# Mutating a nanobody against a Rhizobium HEPN domain protein

The surface this nanobody covers is mostly helical, with a short strand and some loops alongside. It mixes glutamates and arginines with glycines, leucines and a tryptophan, and belongs to a MAE-28990/MAE-18760-like HEPN domain-containing protein from Rhizobium.

Target sequence: MQPEVGPHPTLRDLASEIGTVQVYWSYLEAEMRRQLLEGDDRQPDRTPVVYRWRTFIRRALDPATCEELTERLDGIARWRNLLAHGIRSTSANPWQEASAFVECAGFDGVIHRLSIGEIRSLAEEIDRFRRVIRR

Starting nanobody (VHH): EVQLVESGGGLVQPGGSLRLSCVGSGRISRILSMGWYRQAPGQEPEFLARITLNGYTVYADSVKGRFTISRDLAKSTVYLQMDYLKPEDTAVYYCNARFFSPRDDAWGQGTQVTVSS

The two are predicted to dock like this:
């Protein structure tokens, strides 16, 4: 059975998948905020929660576990940041399956093209990571 | 890290079929998607098909309906079933892996497919 991505994705479909990435990222941040309140001193409100959480786990977890979680977080955070701030172009032609993609780049200028299916997979990985870090 | 080895290429008559395999070694969980490309001498590489770790597929229009990408996660293997082959499908076929981090893709060494009567 094919995944739920339709045969003719539209720009609305693409935007929906990008939006899901943002929603799941927000859930991840909420879980991190919950852990910070339960297990650490309060920090200034304006410090980004992901940065505070990385600092927290360095003190709370063994080095091997911390390294593994940090590597996974770094990967998904870079993709999410590129989708949030680095989009260079979008394409969605409902008459062509391969036309639904996003091109994004960060400061290194390297262009990455992500299909709508890949964006959906990233969202699922973000949510899987949230479940992994929940105790 | 991920290393990719393609197999299944060869000589086939027009209208025939081949199944290419790409075996990956390393941590499959770091792979976002895997895909197939081909390159004929003197031409740019051509995208053919891509499948994500969780099963979403996309195909180039030129091969849609004739080629099918699939995967076997237990064997760390992706397949390209090629049907109704034409002489213009003659090329070196490459397997590609993309990661859950924006770094360089992994590429296989390629396998030759020749369609000739």

All structures and binding outcomes here are computer predictions, with no measurements behind them. Residues are numbered sequentially along each chain, without an antibody numbering scheme. Mutations are always in the binder, and each trial is built on and compared with the running best.

## Trial 1: Asn54Asp

In CDR2, Asn54 rests against the target's Ser121 and hydrogen bonds to both it and Glu124. With aspartate in its place, the predicted effect is positive.

Asp54 trades those contacts for a salt bridge with target Arg120. The two side chains are nearly the same size, so the gain probably comes from pairing the new negative charge with that arginine. This design becomes the running best.

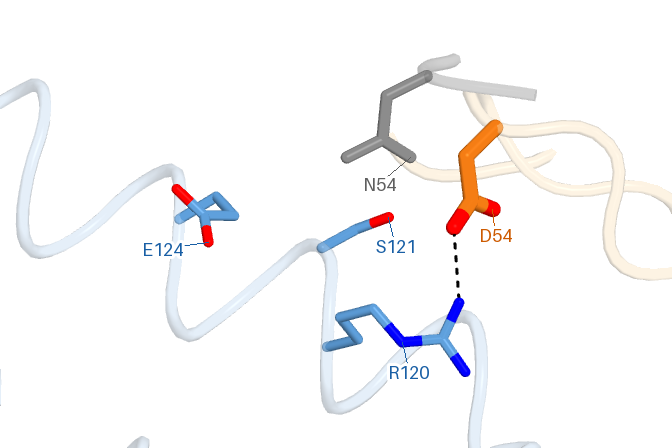
Asn54Asp beside target Arg120, Ser121 and Glu124, with the old side chain gray, the new one orange and target residues blue, as in all the close-ups. Each close-up shows one of several predicted models, with close polar atoms joined by dashes; a bond that most other predictions lack is treated as absent in the text.

## Trial 2: Leu32His

This mutation replaces a CDR1 leucine that lies against target Glu118, Ser121 and Leu122. The predicted effect is strongly negative.

The variant has no reliable modelled placement, so its contacts cannot be read. A rigid, polar ring may be a poor substitute for leucine in this partly hydrophobic spot. Leu32 stays.

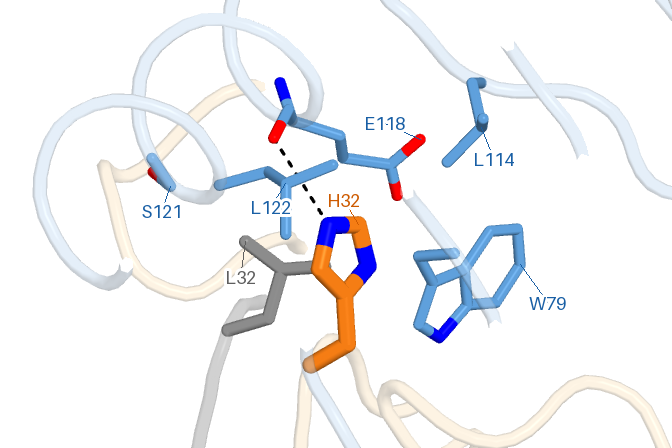
Leu32His with target Trp79, Leu114, Glu118, Ser121 and Leu122.

## Trial 3: Ser101Asp

Ser101, in CDR3, only grazes the target's Gly75 and Trp79. Changing it to aspartate has a large positive predicted effect.

Asp101 settles against Gly75, and binder Leu32 gains contact with Trp79, suggesting a closer fit. Nearby target Arg78 might also favor a negative charge, although no salt bridge to it appears in this design. Asp101 joins Asp54 in the running best.

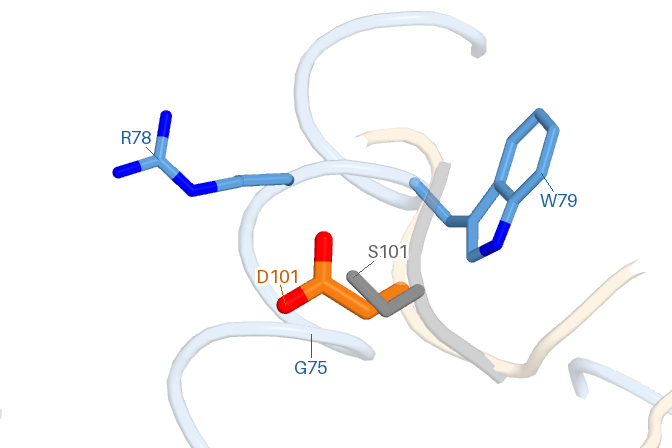
Ser101Asp near target Gly75, Arg78 and Trp79.

## Trial 4: Arg27Tyr

Arg27 in CDR1 forms a salt bridge with target Glu71. When tyrosine takes over, the predicted effect is sharply negative.

No trustworthy binding pose emerges, which leaves the cause open. The mutation both removes a charge and adds a bulky ring, and this trial cannot separate the two. Arg27 is retained.

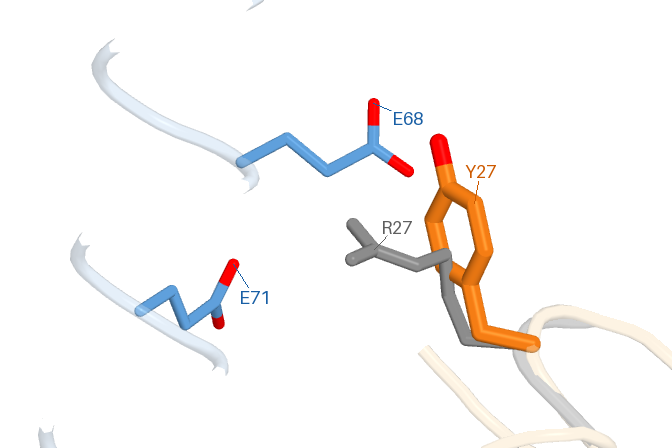
Arg27Tyr, laid onto the earlier design's pose, with target Glu68 and Glu71.

## Trial 5: Thr52Ala, Leu53Ala and Asp105Glu

In CDR2, Thr52 sits against target Gly117 and Glu118, while Leu53 just brushes Ser121 and Arg128. Asp105 in CDR3 has no lasting contact with the target. Together, the mutations have a positive predicted effect.

Ala52 keeps the threonine's contacts, Ala53 skims Ser121, and Glu105 remains unengaged. Binder Asp54 adds contact with target Gly117 and a backbone hydrogen bond to Ser121, while binder Tyr56 reaches target Pro9. Smaller side chains may let CDR2 sit closer, but no single mutation can be credited. All three are carried forward.

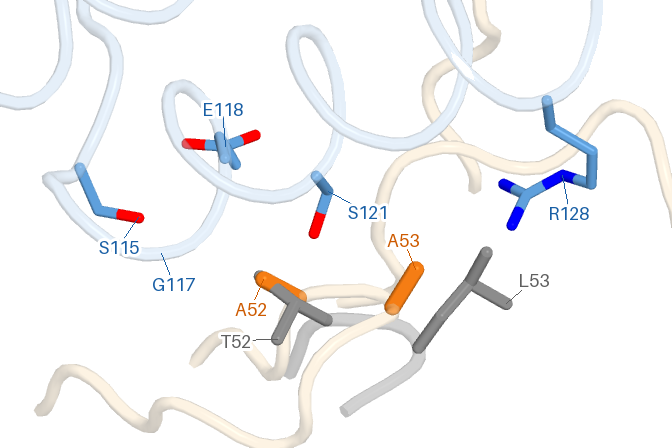
Thr52Ala and Leu53Ala with target Ser115, Gly117, Glu118, Ser121 and Arg128.

## Trial 6: Arg27Leu, Arg98Tyr and Phe99Asp

Arg27 pairs with target Glu71. In CDR3, Arg98 makes a salt bridge with target Glu118 and a hydrogen bond to the Arg113 backbone, and Phe99 has a backbone hydrogen bond to target Trp79. The combined predicted effect is negative, by a wide margin.

Leu27 is left without a partner, Tyr98 switches to touching target Trp79 and hydrogen bonding to His112, and Asp99 keeps the backbone bond. Binder Asp101 gains a salt bridge with target Arg78. Losing Arg98's pairing with Glu118 is a plausible cost, though the mutations are not separated. None is kept.

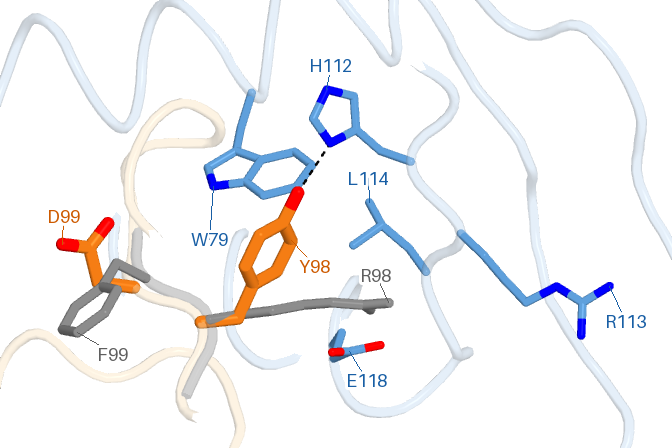
Arg98Tyr and Phe99Asp with target Trp79, His112, Arg113, Leu114 and Glu118.

## Trial 7: Arg30Ser

Arg30 in CDR1 forms a salt bridge with target Glu71 but also leans against the similarly charged Arg72. Serine leaves the predicted outcome essentially unchanged.

Ser30 makes no persistent target contact. Perhaps losing an attraction and a repulsion together roughly balances out. The running best keeps Arg30.

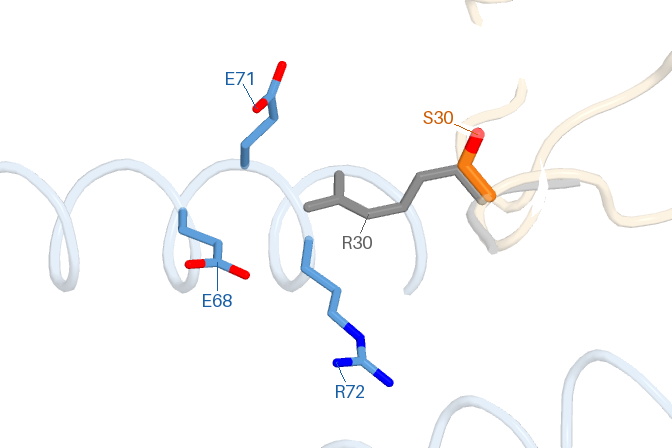
Arg30Ser near target Glu68, Glu71 and Arg72.

## Trial 8: Tyr56Asn

The CDR2 residue Tyr56 lies across target Pro9, Ser115, Ile116 and Gly117. For asparagine, the predicted effect is neutral.

Asn56 touches only Gly117, so the ring's broader coverage seems to contribute less than its size suggests. With nothing gained, Tyr56 stays.

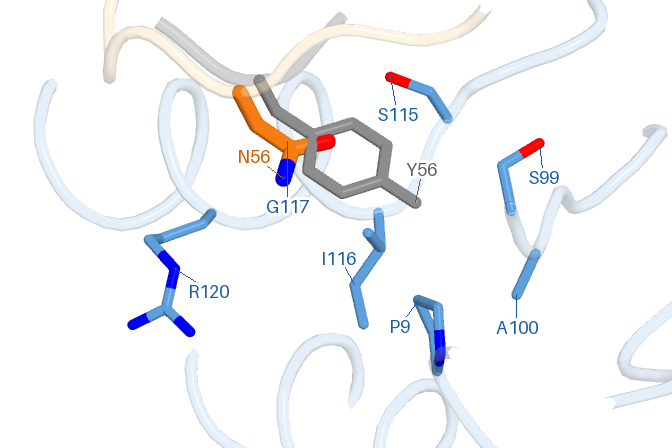
Tyr56Asn with target Pro9, Ser99, Ala100, Ser115, Ile116, Gly117 and Arg120.

## Trial 9: Ala52Trp

Ala52 rests on the target's Gly117 and Glu118. Putting tryptophan here has a strongly negative predicted effect.

Trp52 keeps those contacts and adds target Ser115 and Ser121. Binder Arg30, Phe100 and Asp101 also gain contacts, but closer to the mutation, Ser33 loses its packing against target Glu118, Asp54 against Gly117, and Tyr56 against Pro9. The large ring probably props this region away from the helix, where threonine and alanine both fit. Ala52 remains.

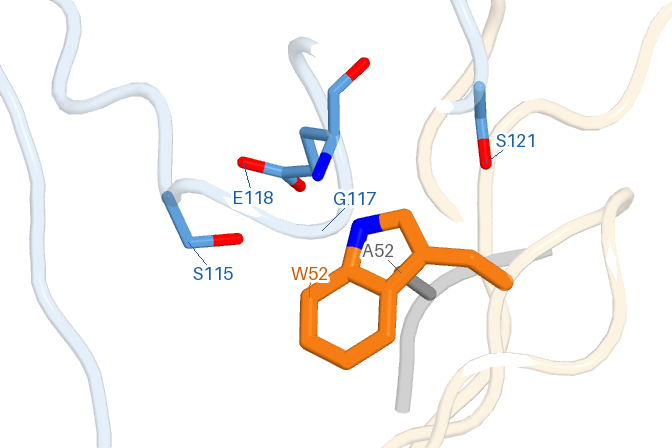
Ala52Trp against target Ser115, Gly117, Glu118 and Ser121.

## Trial 10: Arg27His

Histidine replaces Arg27, the CDR1 salt-bridge partner of target Glu71. The predicted effect is negligible.

His27 has no stable target contact, and binder Arg30 moves out of contact with target Arg72. The salt bridge from position 27 therefore looks dispensable, and its loss alone is unlikely to explain the tyrosine result in trial 4. The running best is unchanged.

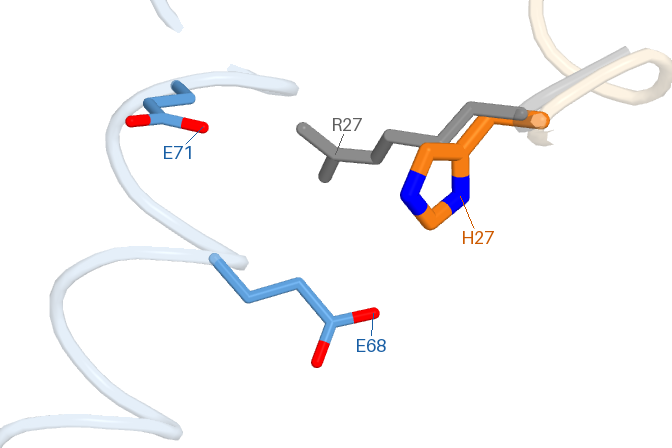
Arg27His beside target Glu68 and Glu71.

## Trial 11: Phe100Tyr

Phe100 in CDR3 nestles against target Ser121, Leu122 and Glu125, and its backbone hydrogen bonds to the backbone of Ile76. Tyrosine makes no appreciable difference to the prediction.

Tyr100 preserves all of these contacts, although framework Lys64 loses its packing against target Glu97. The shared ring probably does the work, with the added hydroxyl simply tolerated. Phe100 stays.

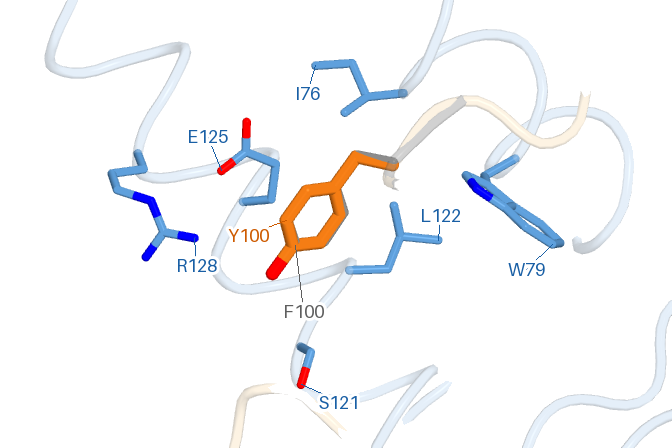
Phe100Tyr with target Ile76, Trp79, Ser121, Leu122, Glu125 and Arg128.

## Trial 12: Arg27Glu, Val58Trp and Phe100Asp

Beforehand, Arg27 pairs with target Glu71, Val58 in CDR2 lightly touches Ser115, and Phe100 covers Ser121, Leu122 and Glu125. The predicted effect of this set is heavily negative.

The pose shifts. Glu27 finds no partner, Trp58 lies against target Arg113 and Ser115, and Asp100 keeps the backbone bond to Ile76 but puts a negative charge next to Glu125. Binder Leu32 also loses contact with target Glu118. Exchanging ring packing for repulsion at position 100 is a likely contributor, though the other mutations may matter too. The set is dropped.

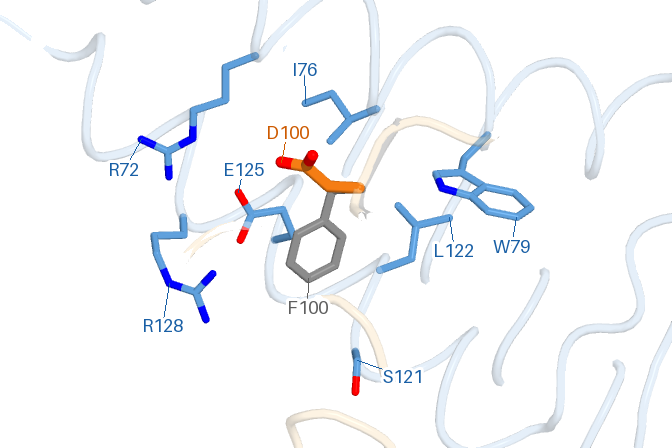
Phe100Asp with target Arg72, Ile76, Trp79, Ser121, Leu122, Glu125 and Arg128.

## Trial 13: Arg30Lys, Thr57Leu and Phe100Gln

Arg30 contacts target Glu71 and Arg72, Thr57 in CDR2 has no consistent partner, and Phe100 lies on target Ser121, Leu122 and Glu125. A large negative effect is predicted for the combination.

Lys30 retains the salt bridge with Glu71, while binder Arg27 loses its own. Leu57 grazes target Ala98. Gln100 touches only Glu125 and lacks the backbone bond to Ile76. Since position 30 tolerates even serine, suspicion falls on the missing ring, without proof. None of these is carried forward.

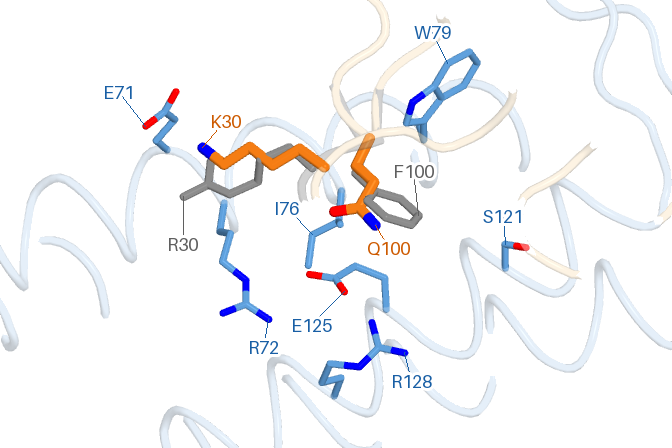
Phe100Gln and Arg30Lys with target Glu71, Arg72, Ile76, Trp79, Ser121, Glu125 and Arg128.

## Trial 14: Leu32Phe, Tyr56Ala and Asp101Glu

Leu32 touches target Trp79, Glu118 and Ser121, Tyr56 spans Pro9 and Ser115 to Gly117, and Asp101 sits against Gly75. Here the predicted effect is markedly negative.

Phe32 keeps the leucine's contacts and adds target Leu114. Ala56 only skims Gly117, and Glu101 only skims Glu71 and Gly75. Amid other rearrangements, binder Asp54 loses its backbone bond to target Ser121. Extra bulk at 32 or extra length at 101 could disturb the fit, but neither is isolated. The running best stands.

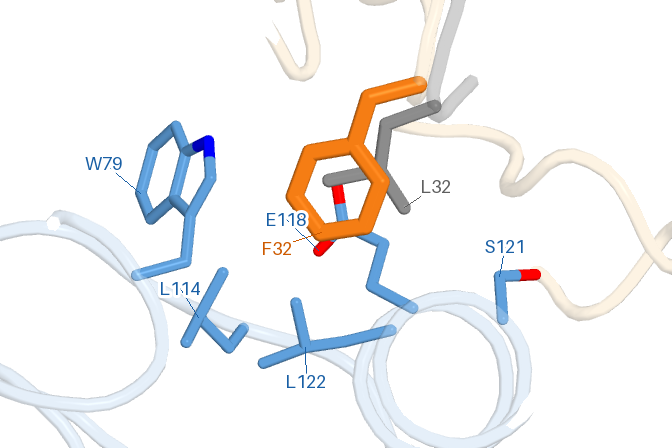
Leu32Phe with target Trp79, Leu114, Glu118, Ser121 and Leu122.

## Trial 15: Arg98Lys

Arg98 bonds to the target's Glu118 side chain and Arg113 backbone. With lysine, the predicted effect is about nil.

Lys98 makes both interactions, while binder Tyr56 slips off target Pro9. Either long, positively charged side chain appears able to serve here. Arg98 is kept.

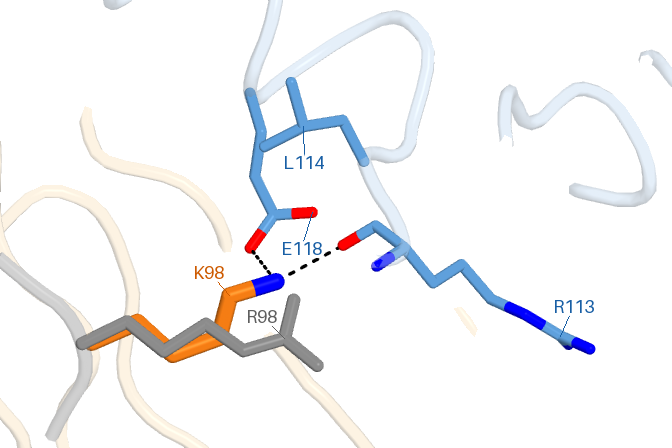
Arg98Lys with target Arg113, Leu114 and Glu118.

## Trial 16: Phe100Val

Valine alone replaces Phe100, whose ring meets target Ser121, Leu122 and Glu125. The predicted effect is negative and large.

Val100 keeps the backbone bond to Ile76 and adds one to Trp79, but its side chain reaches only Glu125. Binder Arg98 gains contact with target Leu114, and Asp101 a salt bridge with Arg78. These apparently cannot replace the packing against Ser121 and Leu122, which the aspartate and glutamine variants also lose. Phe100 is retained.

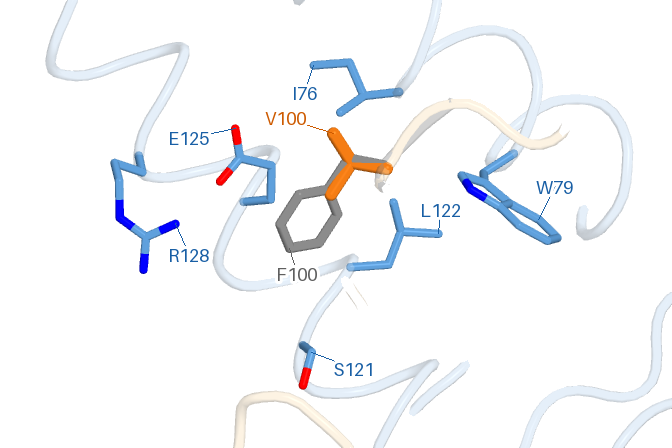
Phe100Val with target Ile76, Trp79, Ser121, Leu122, Glu125 and Arg128.

## Trial 17: Thr57Ile

Thr57 in CDR2 makes no sustained contact with the target. Swapping in isoleucine has a neutral predicted effect.

Ile57 is just as unengaged, which probably explains the result, and binder Tyr56 again loses target Pro9 at no evident cost. Thr57 stays.

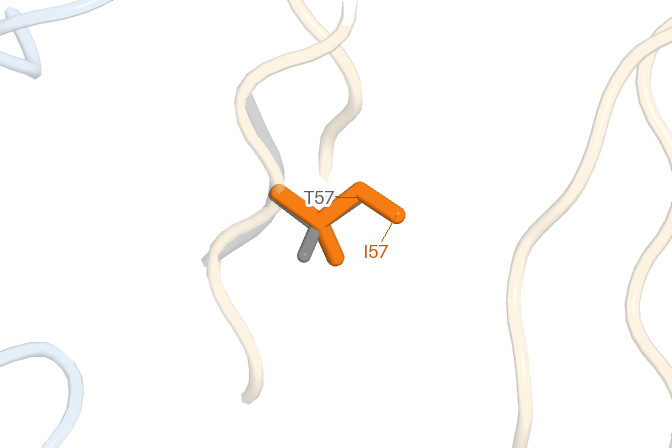
Thr57Ile, with no target residue close enough to be drawn.

## The overall best and what the target wants

The overall best is the design from trial 5, carrying Thr52Ala, Leu53Ala, Asn54Asp, Ser101Asp and Asp105Glu. Its predicted binding is far better than that of the start, and its interface is modelled with confidence.

Final sequence: EVQLVESGGGLVQPGGSLRLSCVGSGRISRILSMGWYRQAPGQEPEFLARIAADGYTVYADSVKGRFTISRDLAKSTVYLQMDYLKPEDTAVYYCNARFFDPRDEAWGQGTQVTVSS

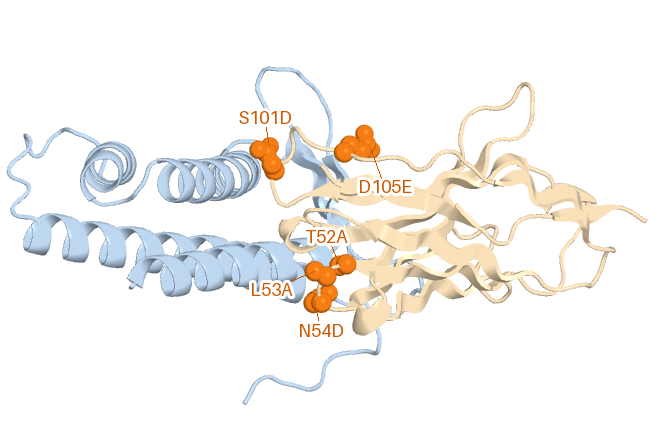
The whole final complex, with the target pale blue, the binder pale orange and side chains that differ from the start as orange spheres.

In CDR3, the predictions favor phenylalanine or tyrosine at binder position 100, covering target Ser121, Leu122 and Glu125. They favor aspartate at 101 against target Gly75, and arginine or lysine at 98 to pair with target Glu118. Binder Phe99 and Pro102 also contact target Trp79, though neither is tested alone.

In CDR2, they favor a small residue at 52 against target Gly117 and Glu118, and aspartate at 54 facing Arg120. In CDR1, leucine is the best-supported choice at 32, beside target Trp79. Binder positions 30, 56 and 57 each accept a substitution with little predicted change, and 27 accepts histidine.

The predictions argue against tryptophan at 52, histidine at 32, tyrosine at 27 and giving up the ring at 100. New contacts elsewhere do not appear to make up for crowding CDR2 or uncovering the target's Ser121 and Leu122.